# Side-chain swaps in a minibinder against a DUF6283 protein

The target is a DUF6283 family protein from Mycobacteriales, possibly a single domain of it. Its site is a largely helical surface where hydrophobic side chains lie among charged and polar ones.

Target sequence: MTIRKPAQRPCQSCPYRRDVSSGIWAAEEYAKLRAYDRETAAQPVGLFQCHQADAASPGRRICAGWAGCHGYELLALRLAVVDGRIDAETFQAAANYRSPVPLFHSGADAADHGQAGIDNPSPSA

Starting binder, 67 residues: MELPEDASDKERLRYFAEKYMEFFEREFGIRIDIDISELDVEELRRELKRFNRFFNEKMRERERRRR

A model of the two together, with the target as the first chain:
Amino acid sequence: MTIRKPAQRPCQSCPYRRDVSSGIWAAEEYAKLRAYDRETAAQPVGLFQCHQADAASPGRRICAGWAGCHGYELLALRLAVVDGRIDAETFQAAANYRSPVPLFHSGADAADHGQAGIDNPSPSA
Amino acid sequence: MELPEDASDKERLRYFAEKYMEFFEREFGIRIDIDISELDVEELRRELKRFNRFFNEKMRERERRRR
Repeated sequence: MTIRKPAQRPCQSCPYRRDVSSGIWAAEEYAKLRAYDRETAAQPVGLFQCHQADAASPGRRICAGWAGCHGYELLALRLAVVDGRIDAETFQAAANYRSPVPLFHSGADAADHGQAGIDNPSPSA
Repeated sequence: MELPEDASDKERLRYFAEKYMEFFEREFGIRIDIDISELDVEELRRELKRFNRFFNEKMRERERRRR
């Protein structure tokens, strides 16, 4: 299974986008974003991947919003390259990724935004 | 060799340290002579911070060469 570099733009449902709707995901999934704010050695080991990649990009891509928000401090990126699951080029693409759209500055901010919609469902619905 | 989902913090940190050491030797020919089995969690965290810094230096060097 090939893990691909981040897409040019964060996926449409990416919780790190400042323009994403709140409450799209379960509360526990949003809560996981906070763990990536920890120091590298204490972070989760799993790559954060965008499952809503278009059909022209089969397989799993590293989530652009996740990469753009956290960058070089991501343990999961480091483990992926040292384990040989991604090559150095893919690591550098993710670690140096800069989003063309505004992102939250931390996993905590992204989680707070996403979770707010669960407690207070969108008024436009 | 994969890390169990329910691994303790010490097991996780030791796994990371071993993978870094293997990577440095495999990719750069650099042998790090540390007996990580003797380190506690705090010592492992300190070594991983040093490995992370060293990793960043080597990966940036490799990126410059590819340009």

All structures and binding effects described here come from computation, and none is an experimental result.

The binder presents two helices to target residues Glu39 to Val45 and Tyr72 to Gln92. Below, target residues are always marked as such, and all others belong to the binder. Each variant is made from and compared with the reference, the best design so far, which is initially the starting binder.

## The second helix and its neighbors

Problem: Asn52, in the second helix, rests against target Arg78 and forms a backbone hydrogen bond with it. What does methionine in place of Asn52 do?

Solution: Predicted binding is essentially unchanged, and the reference stays. Methionine touches target Thr40 and Arg78, but the hydrogen bond disappears, as does the contact of Glu63 with target Gln92. Gains and losses may cancel.

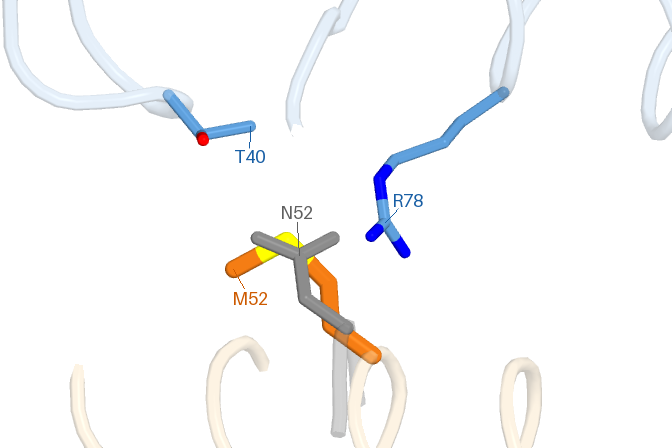
Methionine in place of Asn52 near target Thr40 and Arg78, with the old side chain gray, the new one orange and target residues blue. These views use one predicted model apiece and draw its polar contacts as dashes; the discussion ignores those that don't recur across predictions.

Problem: Arg12, in the first helix, hydrogen-bonds to the backbone of target Gln43. Phe55 covers target Arg78, Val81, Val82 and Phe91, while Arg60 grazes target Tyr72 and Gln92. What follows from lysine in place of Arg12, methionine in place of Phe55 and glutamine in place of Arg60?

Solution: The combination is computed to be neutral and is not kept. Lys12 has no lasting partner, Met55 retains target Val81 and Phe91, and Gln60 skims target Gln92. New contacts from Phe16 to target Arg78 and Val82 may compensate, although it leaves target Val45.

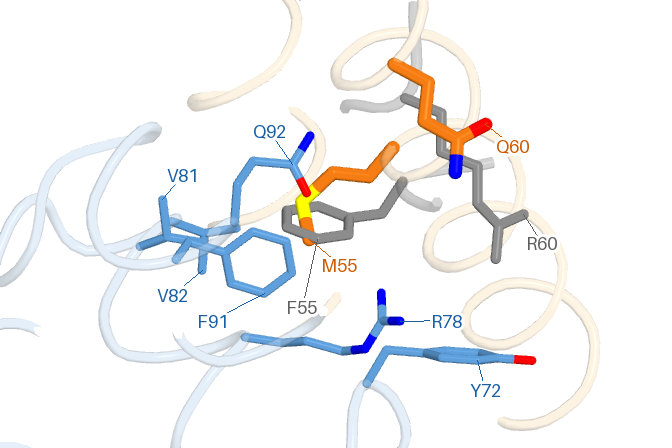
Methionine in place of Phe55 and glutamine in place of Arg60, with target Tyr72, Arg78, Val81, Val82, Phe91 and Gln92.

Problem: Leu13 touches target Ala41, Phe55 covers the patch around target Val81, and Asn56 meets target Tyr72 and hydrogen-bonds to target Arg78. How does a variant fare with isoleucine in place of Leu13, tyrosine in place of Phe55 and methionine in place of Asn56?

Solution: It is predicted to impair binding. The binder cannot be placed reliably, so its new contacts are unknown. A hydroxyl buried at position 55 or a hydrogen bond lost at 56 could be costly, but no swap can be singled out.

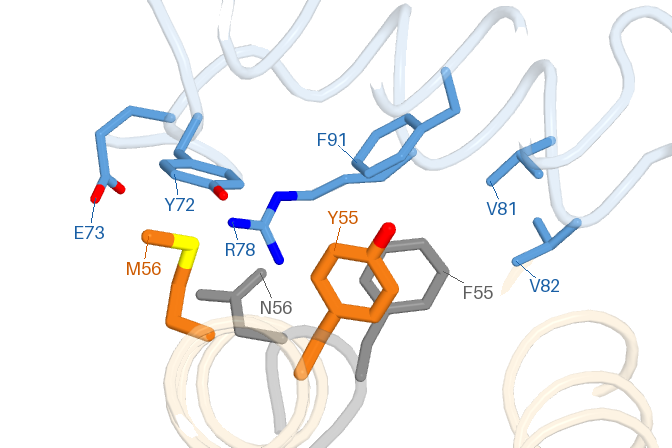
Tyrosine in place of Phe55 and methionine in place of Asn56, with target residues including Tyr72, Arg78, Val81 and Phe91.

Problem: Leu48, in the second helix, contacts target Ala41. What is the effect of phenylalanine in place of Leu48?

Solution: The swap is predicted to improve binding greatly, and this variant becomes the reference. The ring keeps target Ala41 and also reaches target Thr40 and Leu75, while Asn52 lets go of target Arg78. The larger side chain probably fills hydrophobic space that leucine leaves open.

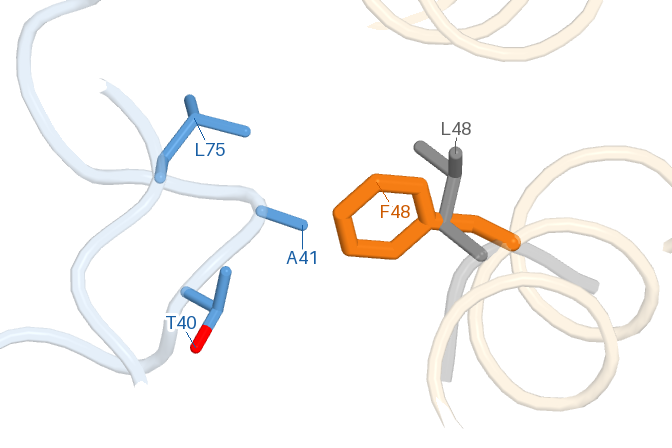
Phenylalanine in place of Leu48, with target Thr40, Ala41 and Leu75.

Problem: Glu63, late in the second helix, only brushes target Gln92 and Asn96. Does alanine in place of Glu63 matter?

Solution: It is computed to be favorable, so Ala63 joins Phe48 in the reference. Alanine has just a faint contact with target Gln92. Asn52 returns to target Arg78, and Met59 gains target Val81 but loses its backbone hydrogen bond to target Gln92. The benefit may come from alanine's preference for helices, or from removing a charge with no partner on the target.

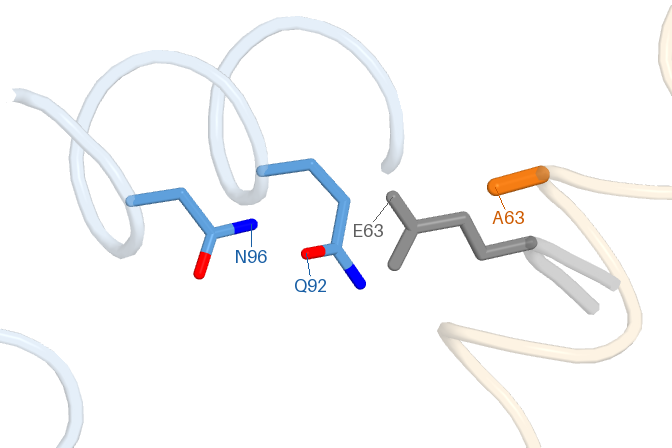
Alanine in place of Glu63, with target Gln92 and Asn96.

## The first helix and the periphery

Problem: Tyr20, in the first helix, lies against target Val82. What happens with glutamine in place of Tyr20?

Solution: The computed effect is strongly unfavorable. Glutamine leaves target Val82 to touch and hydrogen-bond with target Arg78. That arginine also gains a bond from Asn52 but loses the one from Asn56, and Met59 slips off target Val81. New polar contacts apparently cannot replace an aromatic ring over a hydrophobic surface.

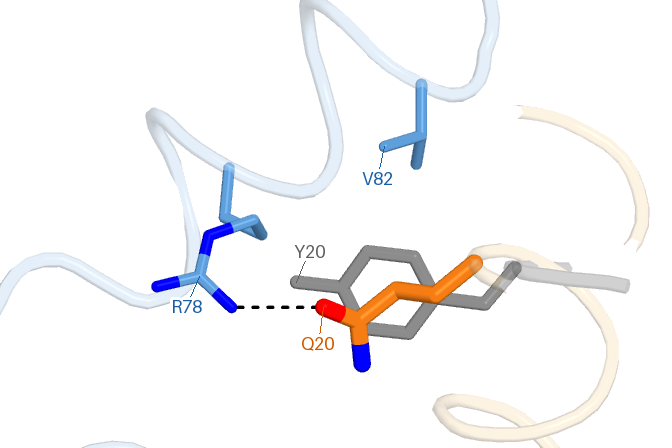
Glutamine in place of Tyr20, with target Arg78 and Val82.

Problem: Arg66, at the end of the second helix, has no persistent target contact. What about alanine in place of Arg66?

Solution: No real change in binding is predicted, and the swap is set aside. Alanine also stays clear of the target, which likely explains the indifference.

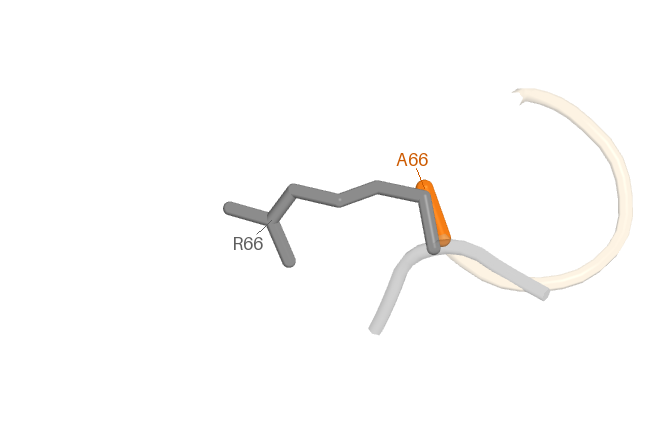
Alanine in place of Arg66, with no target residue near enough to draw.

Problem: Ile34 sits in the loop between the helices without engaging the target. How does valine in place of Ile34 compare?

Solution: The variant is computed to be level with the reference, which stands. Valine makes no steady contact either, though Met59 regains its backbone hydrogen bond to target Gln92. The loop seems to tolerate a slightly smaller branched side chain.

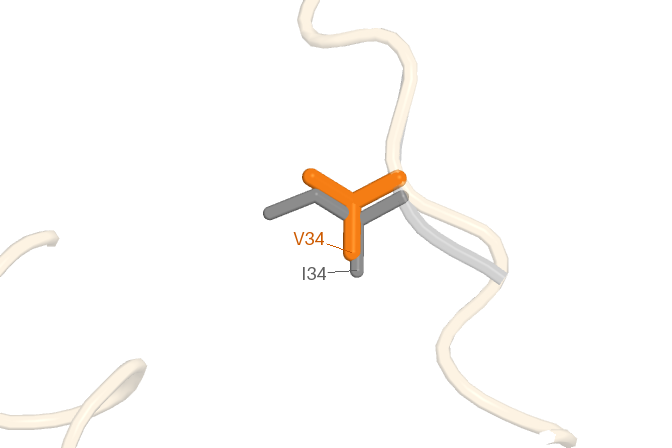
Valine in place of Ile34, with no target residue close enough to show.

Problem: In the reference, Leu13 of the first helix only grazes target Ala41. What does tyrosine in place of Leu13 bring?

Solution: This swap is predicted to impair binding severely. Tyrosine settles against target Ala41 and Met59 bonds to target Gln92, but Phe16 loses target Val45, Asn52 loses target Arg78 and Arg62 loses target Ala88. The bulky ring may disturb how both helices sit.

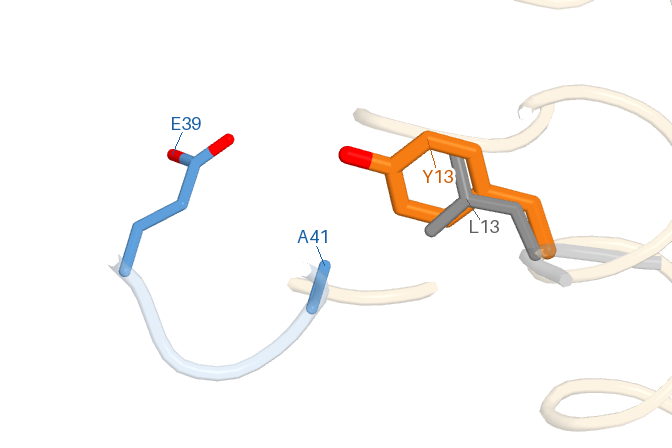
Tyrosine in place of Leu13, with target Glu39 and Ala41.

Problem: Leu13 skims target Ala41; Phe16 nestles among target Ala41, Val45, Leu75 and Leu79; and Met59 meets target Val81, Ala88 and Phe91. What results from isoleucine in place of Leu13, tyrosine in place of Phe16 and phenylalanine in place of Met59?

Solution: Together they are computed to be highly unfavorable. Ile13 contacts target Ala41, which Tyr16 gives up, and Phe59 trades target Val81 for target Gln92. Polar contacts form with target Glu39 and Arg78, yet Arg12 loses its bond to target Gln43 and Arg62 leaves target Ala88. A hydroxyl in the hydrophobic patch is one plausible cause, though the swaps are not separated.

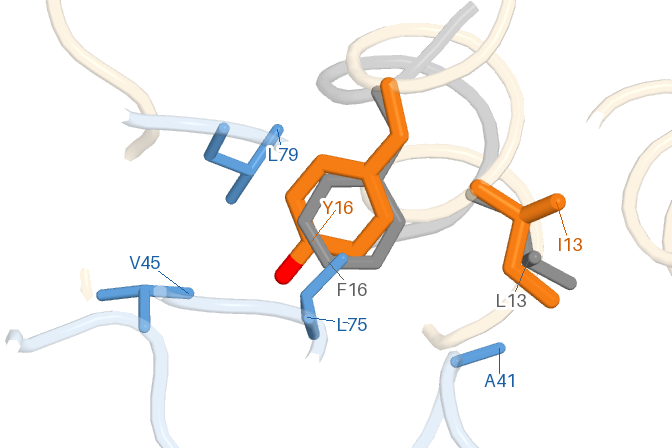
Tyrosine in place of Phe16 and isoleucine in place of Leu13, with target Ala41, Val45, Leu75 and Leu79.

Problem: Phe16 occupies that same patch, Asn52 leans on target Arg78, and Arg60 lightly touches target Tyr72 and Gln92. What about isoleucine in place of Phe16, threonine in place of Asn52 and alanine in place of Arg60?

Solution: Predicted binding stays about the same, so the reference is retained. Ile16 touches only target Leu75, Thr52 keeps target Arg78, and Ala60 brushes target Gln92. The contacts do not explain why reduced packing costs so little. A hydrophobic residue may suffice at position 16, or the other swaps may offset a loss.

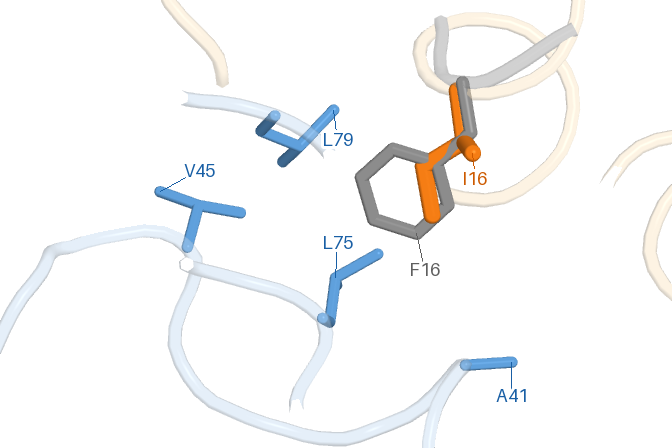
Isoleucine in place of Phe16, with target Ala41, Val45, Leu75 and Leu79.

## Around target Arg78, Gln43 and Val82

Problem: Asn52 still rests against target Arg78. Does glutamine in place of Asn52 make a difference?

Solution: The swap is computed to be neutral and is not adopted. Glutamine keeps the same contact, suggesting that side-chain length matters little here.

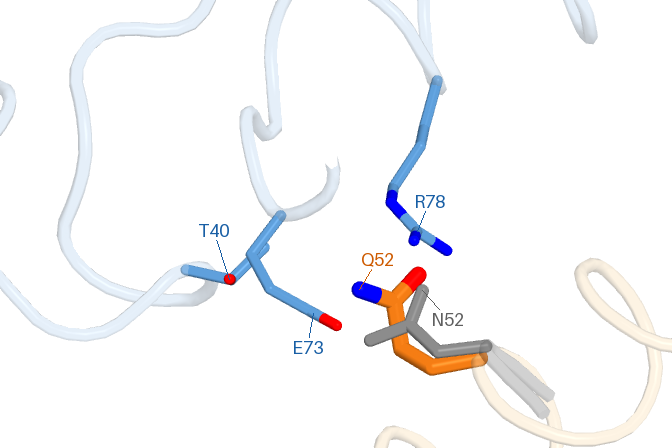
Glutamine in place of Asn52, with target Thr40, Glu73 and Arg78.

Problem: Arg12 now hydrogen-bonds to the backbone of target Ala41 and Gln43 and touches target Ala42. What does glutamate in place of Arg12 do?

Solution: It is predicted to impair binding sharply. The binder shifts, leaving Glu12 against target Val45. Despite new polar contacts elsewhere, Phe16 loses target Ala41 and Leu75, and Lys19 loses its salt bridge to target Asp83. Unlike arginine or the lysine seen earlier, glutamate is negative and cannot donate hydrogen bonds, so it probably suits these backbone carbonyls poorly.

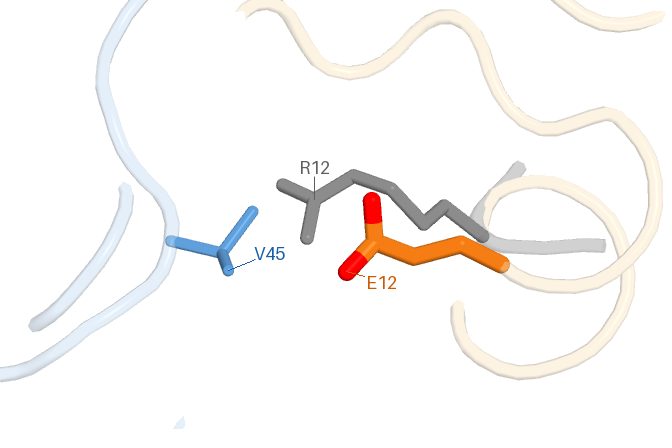
Glutamate in place of Arg12 near target Val45, with the old binder laid onto the new pose.

Problem: Phe23, in the first helix, covers target Val81 and Val82. How does glutamate in place of Phe23 fare?

Solution: The variant is computed to be very unfavorable. No dependable binding arrangement emerges, so the explanation is tentative: a charged group is a poor substitute for a ring beside valines, and target Asp83 may repel it.

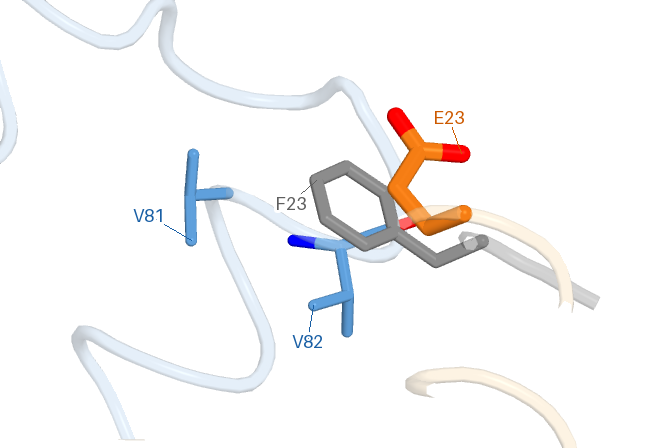
Glutamate in place of Phe23, with target Val81 and Val82.

## The binder's tail and both helical faces

Problem: Arg67, the binder's terminal residue, has no stable partner on the target. What follows from glutamine in place of Arg67?

Solution: Binding is predicted to be much as before, and the reference holds. Glutamine finds no partner either, so the tail probably contributes little.

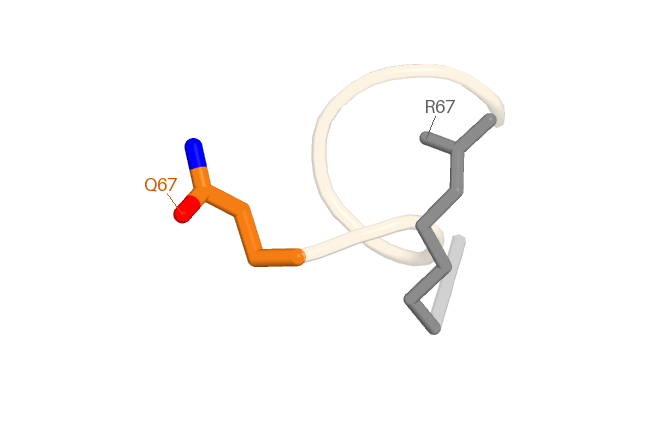
Glutamine in place of Arg67, with the old binder laid onto the new pose and no target residue near enough to draw.

Problem: Asn56 lies against target Tyr72 and hydrogen-bonds to target Arg78. What is the effect of aspartate in place of Asn56?

Solution: The computed effect is negligible, and asparagine stays. Aspartate forms a salt bridge with target Arg78 and adds a hydrogen bond to its contact with target Tyr72. The cost of stripping water from a charge may cancel those gains.

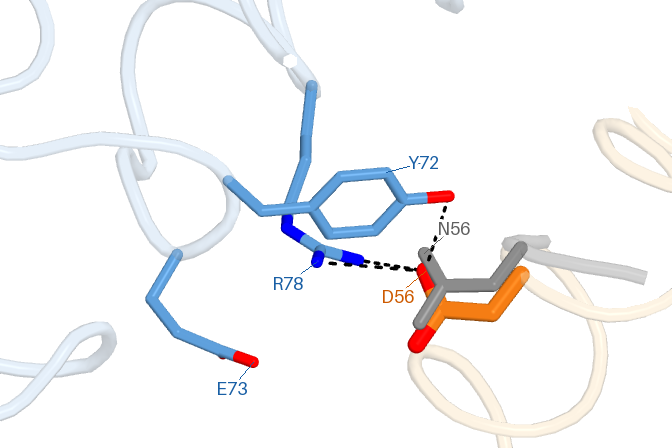
Aspartate in place of Asn56, with target Tyr72, Glu73 and Arg78.

Problem: Phe16 reaches from the first helix to target Ala41, Val45, Leu75 and Leu79. What happens with proline in place of Phe16?

Solution: Proline is predicted to impair binding greatly. It retains target Leu75 and Leu79, and Leu13 closes on target Ala41, but Arg12 loses its bonds to the target backbone. Since the Ile16 variant tolerates reduced packing, distortion of the helix by proline is the likelier cause.

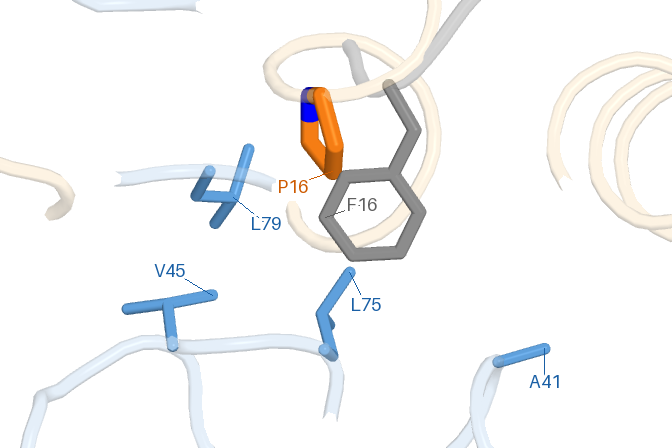
Proline in place of Phe16, with target Ala41, Val45, Leu75 and Leu79.

Problem: Glu22, in the first helix, and Arg66 lack steady target contacts, while Asn52 touches target Arg78. What comes of alanine in place of Glu22, threonine in place of Asn52 and alanine in place of Arg66?

Solution: The set is predicted to improve binding and becomes the reference. Neither alanine engages the target, Thr52 only skims target Arg78, and Met59 recovers its backbone hydrogen bond to target Gln92. That bond also appears in neutral and unfavorable variants, so the contacts leave the gain unexplained, and no single swap earns the credit.

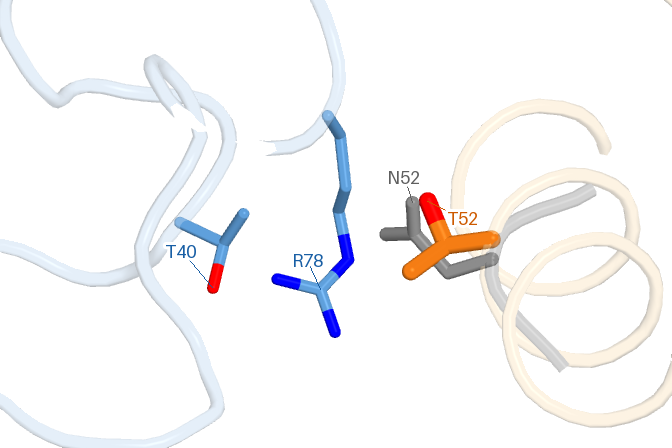
Threonine in place of Asn52, with target Thr40 and Arg78.

## The interface as a whole

This last reference is the best design overall. It carries Ala22, Phe48, Thr52, Ala63 and Ala66, and is predicted to bind far better than the start, with a confidently modelled interface.

Final sequence: MELPEDASDKERLRYFAEKYMAFFEREFGIRIDIDISELDVEELRREFKRFTRFFNEKMRERARRAR

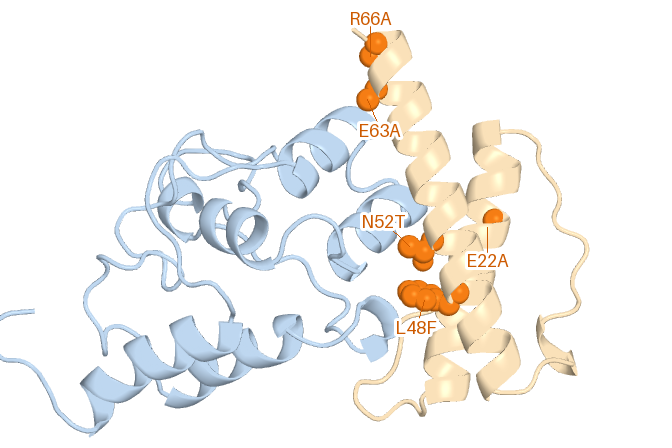
The final complex, with the target pale blue, the binder pale orange and side chains that differ from the start as orange spheres.

The predictions favor broad hydrophobic coverage of this target. Phenylalanine at position 48, against target Thr40, Ala41 and Leu75, gives the clearest gain. Aromatic residues at 20 and 23 suit target Val82 and its surroundings, and position 16 appears to want a hydrophobic, helix-compatible side chain facing target Leu75. Phe55 and Met59 extend the coverage to target Phe91, with methionine tolerated at 55 in one combination.

Around that core, the favored design keeps Arg12 on the backbone of target Ala41 and Gln43, Lys19 paired with target Asp83, and Arg26 on the backbone of target Val82. Asparagine or aspartate at 56 suits target Arg78, and alanine is preferred to glutamate at 63. Position 52 is permissive, as are 34, 66 and 67 for the swaps tried.

The predictions argue against glutamate at 12 or 23, glutamine at 20, tyrosine at 13 and proline at 16. They also give no reason to expect better binding from an added hydrogen bond or salt bridge alone, especially when it costs hydrophobic contact.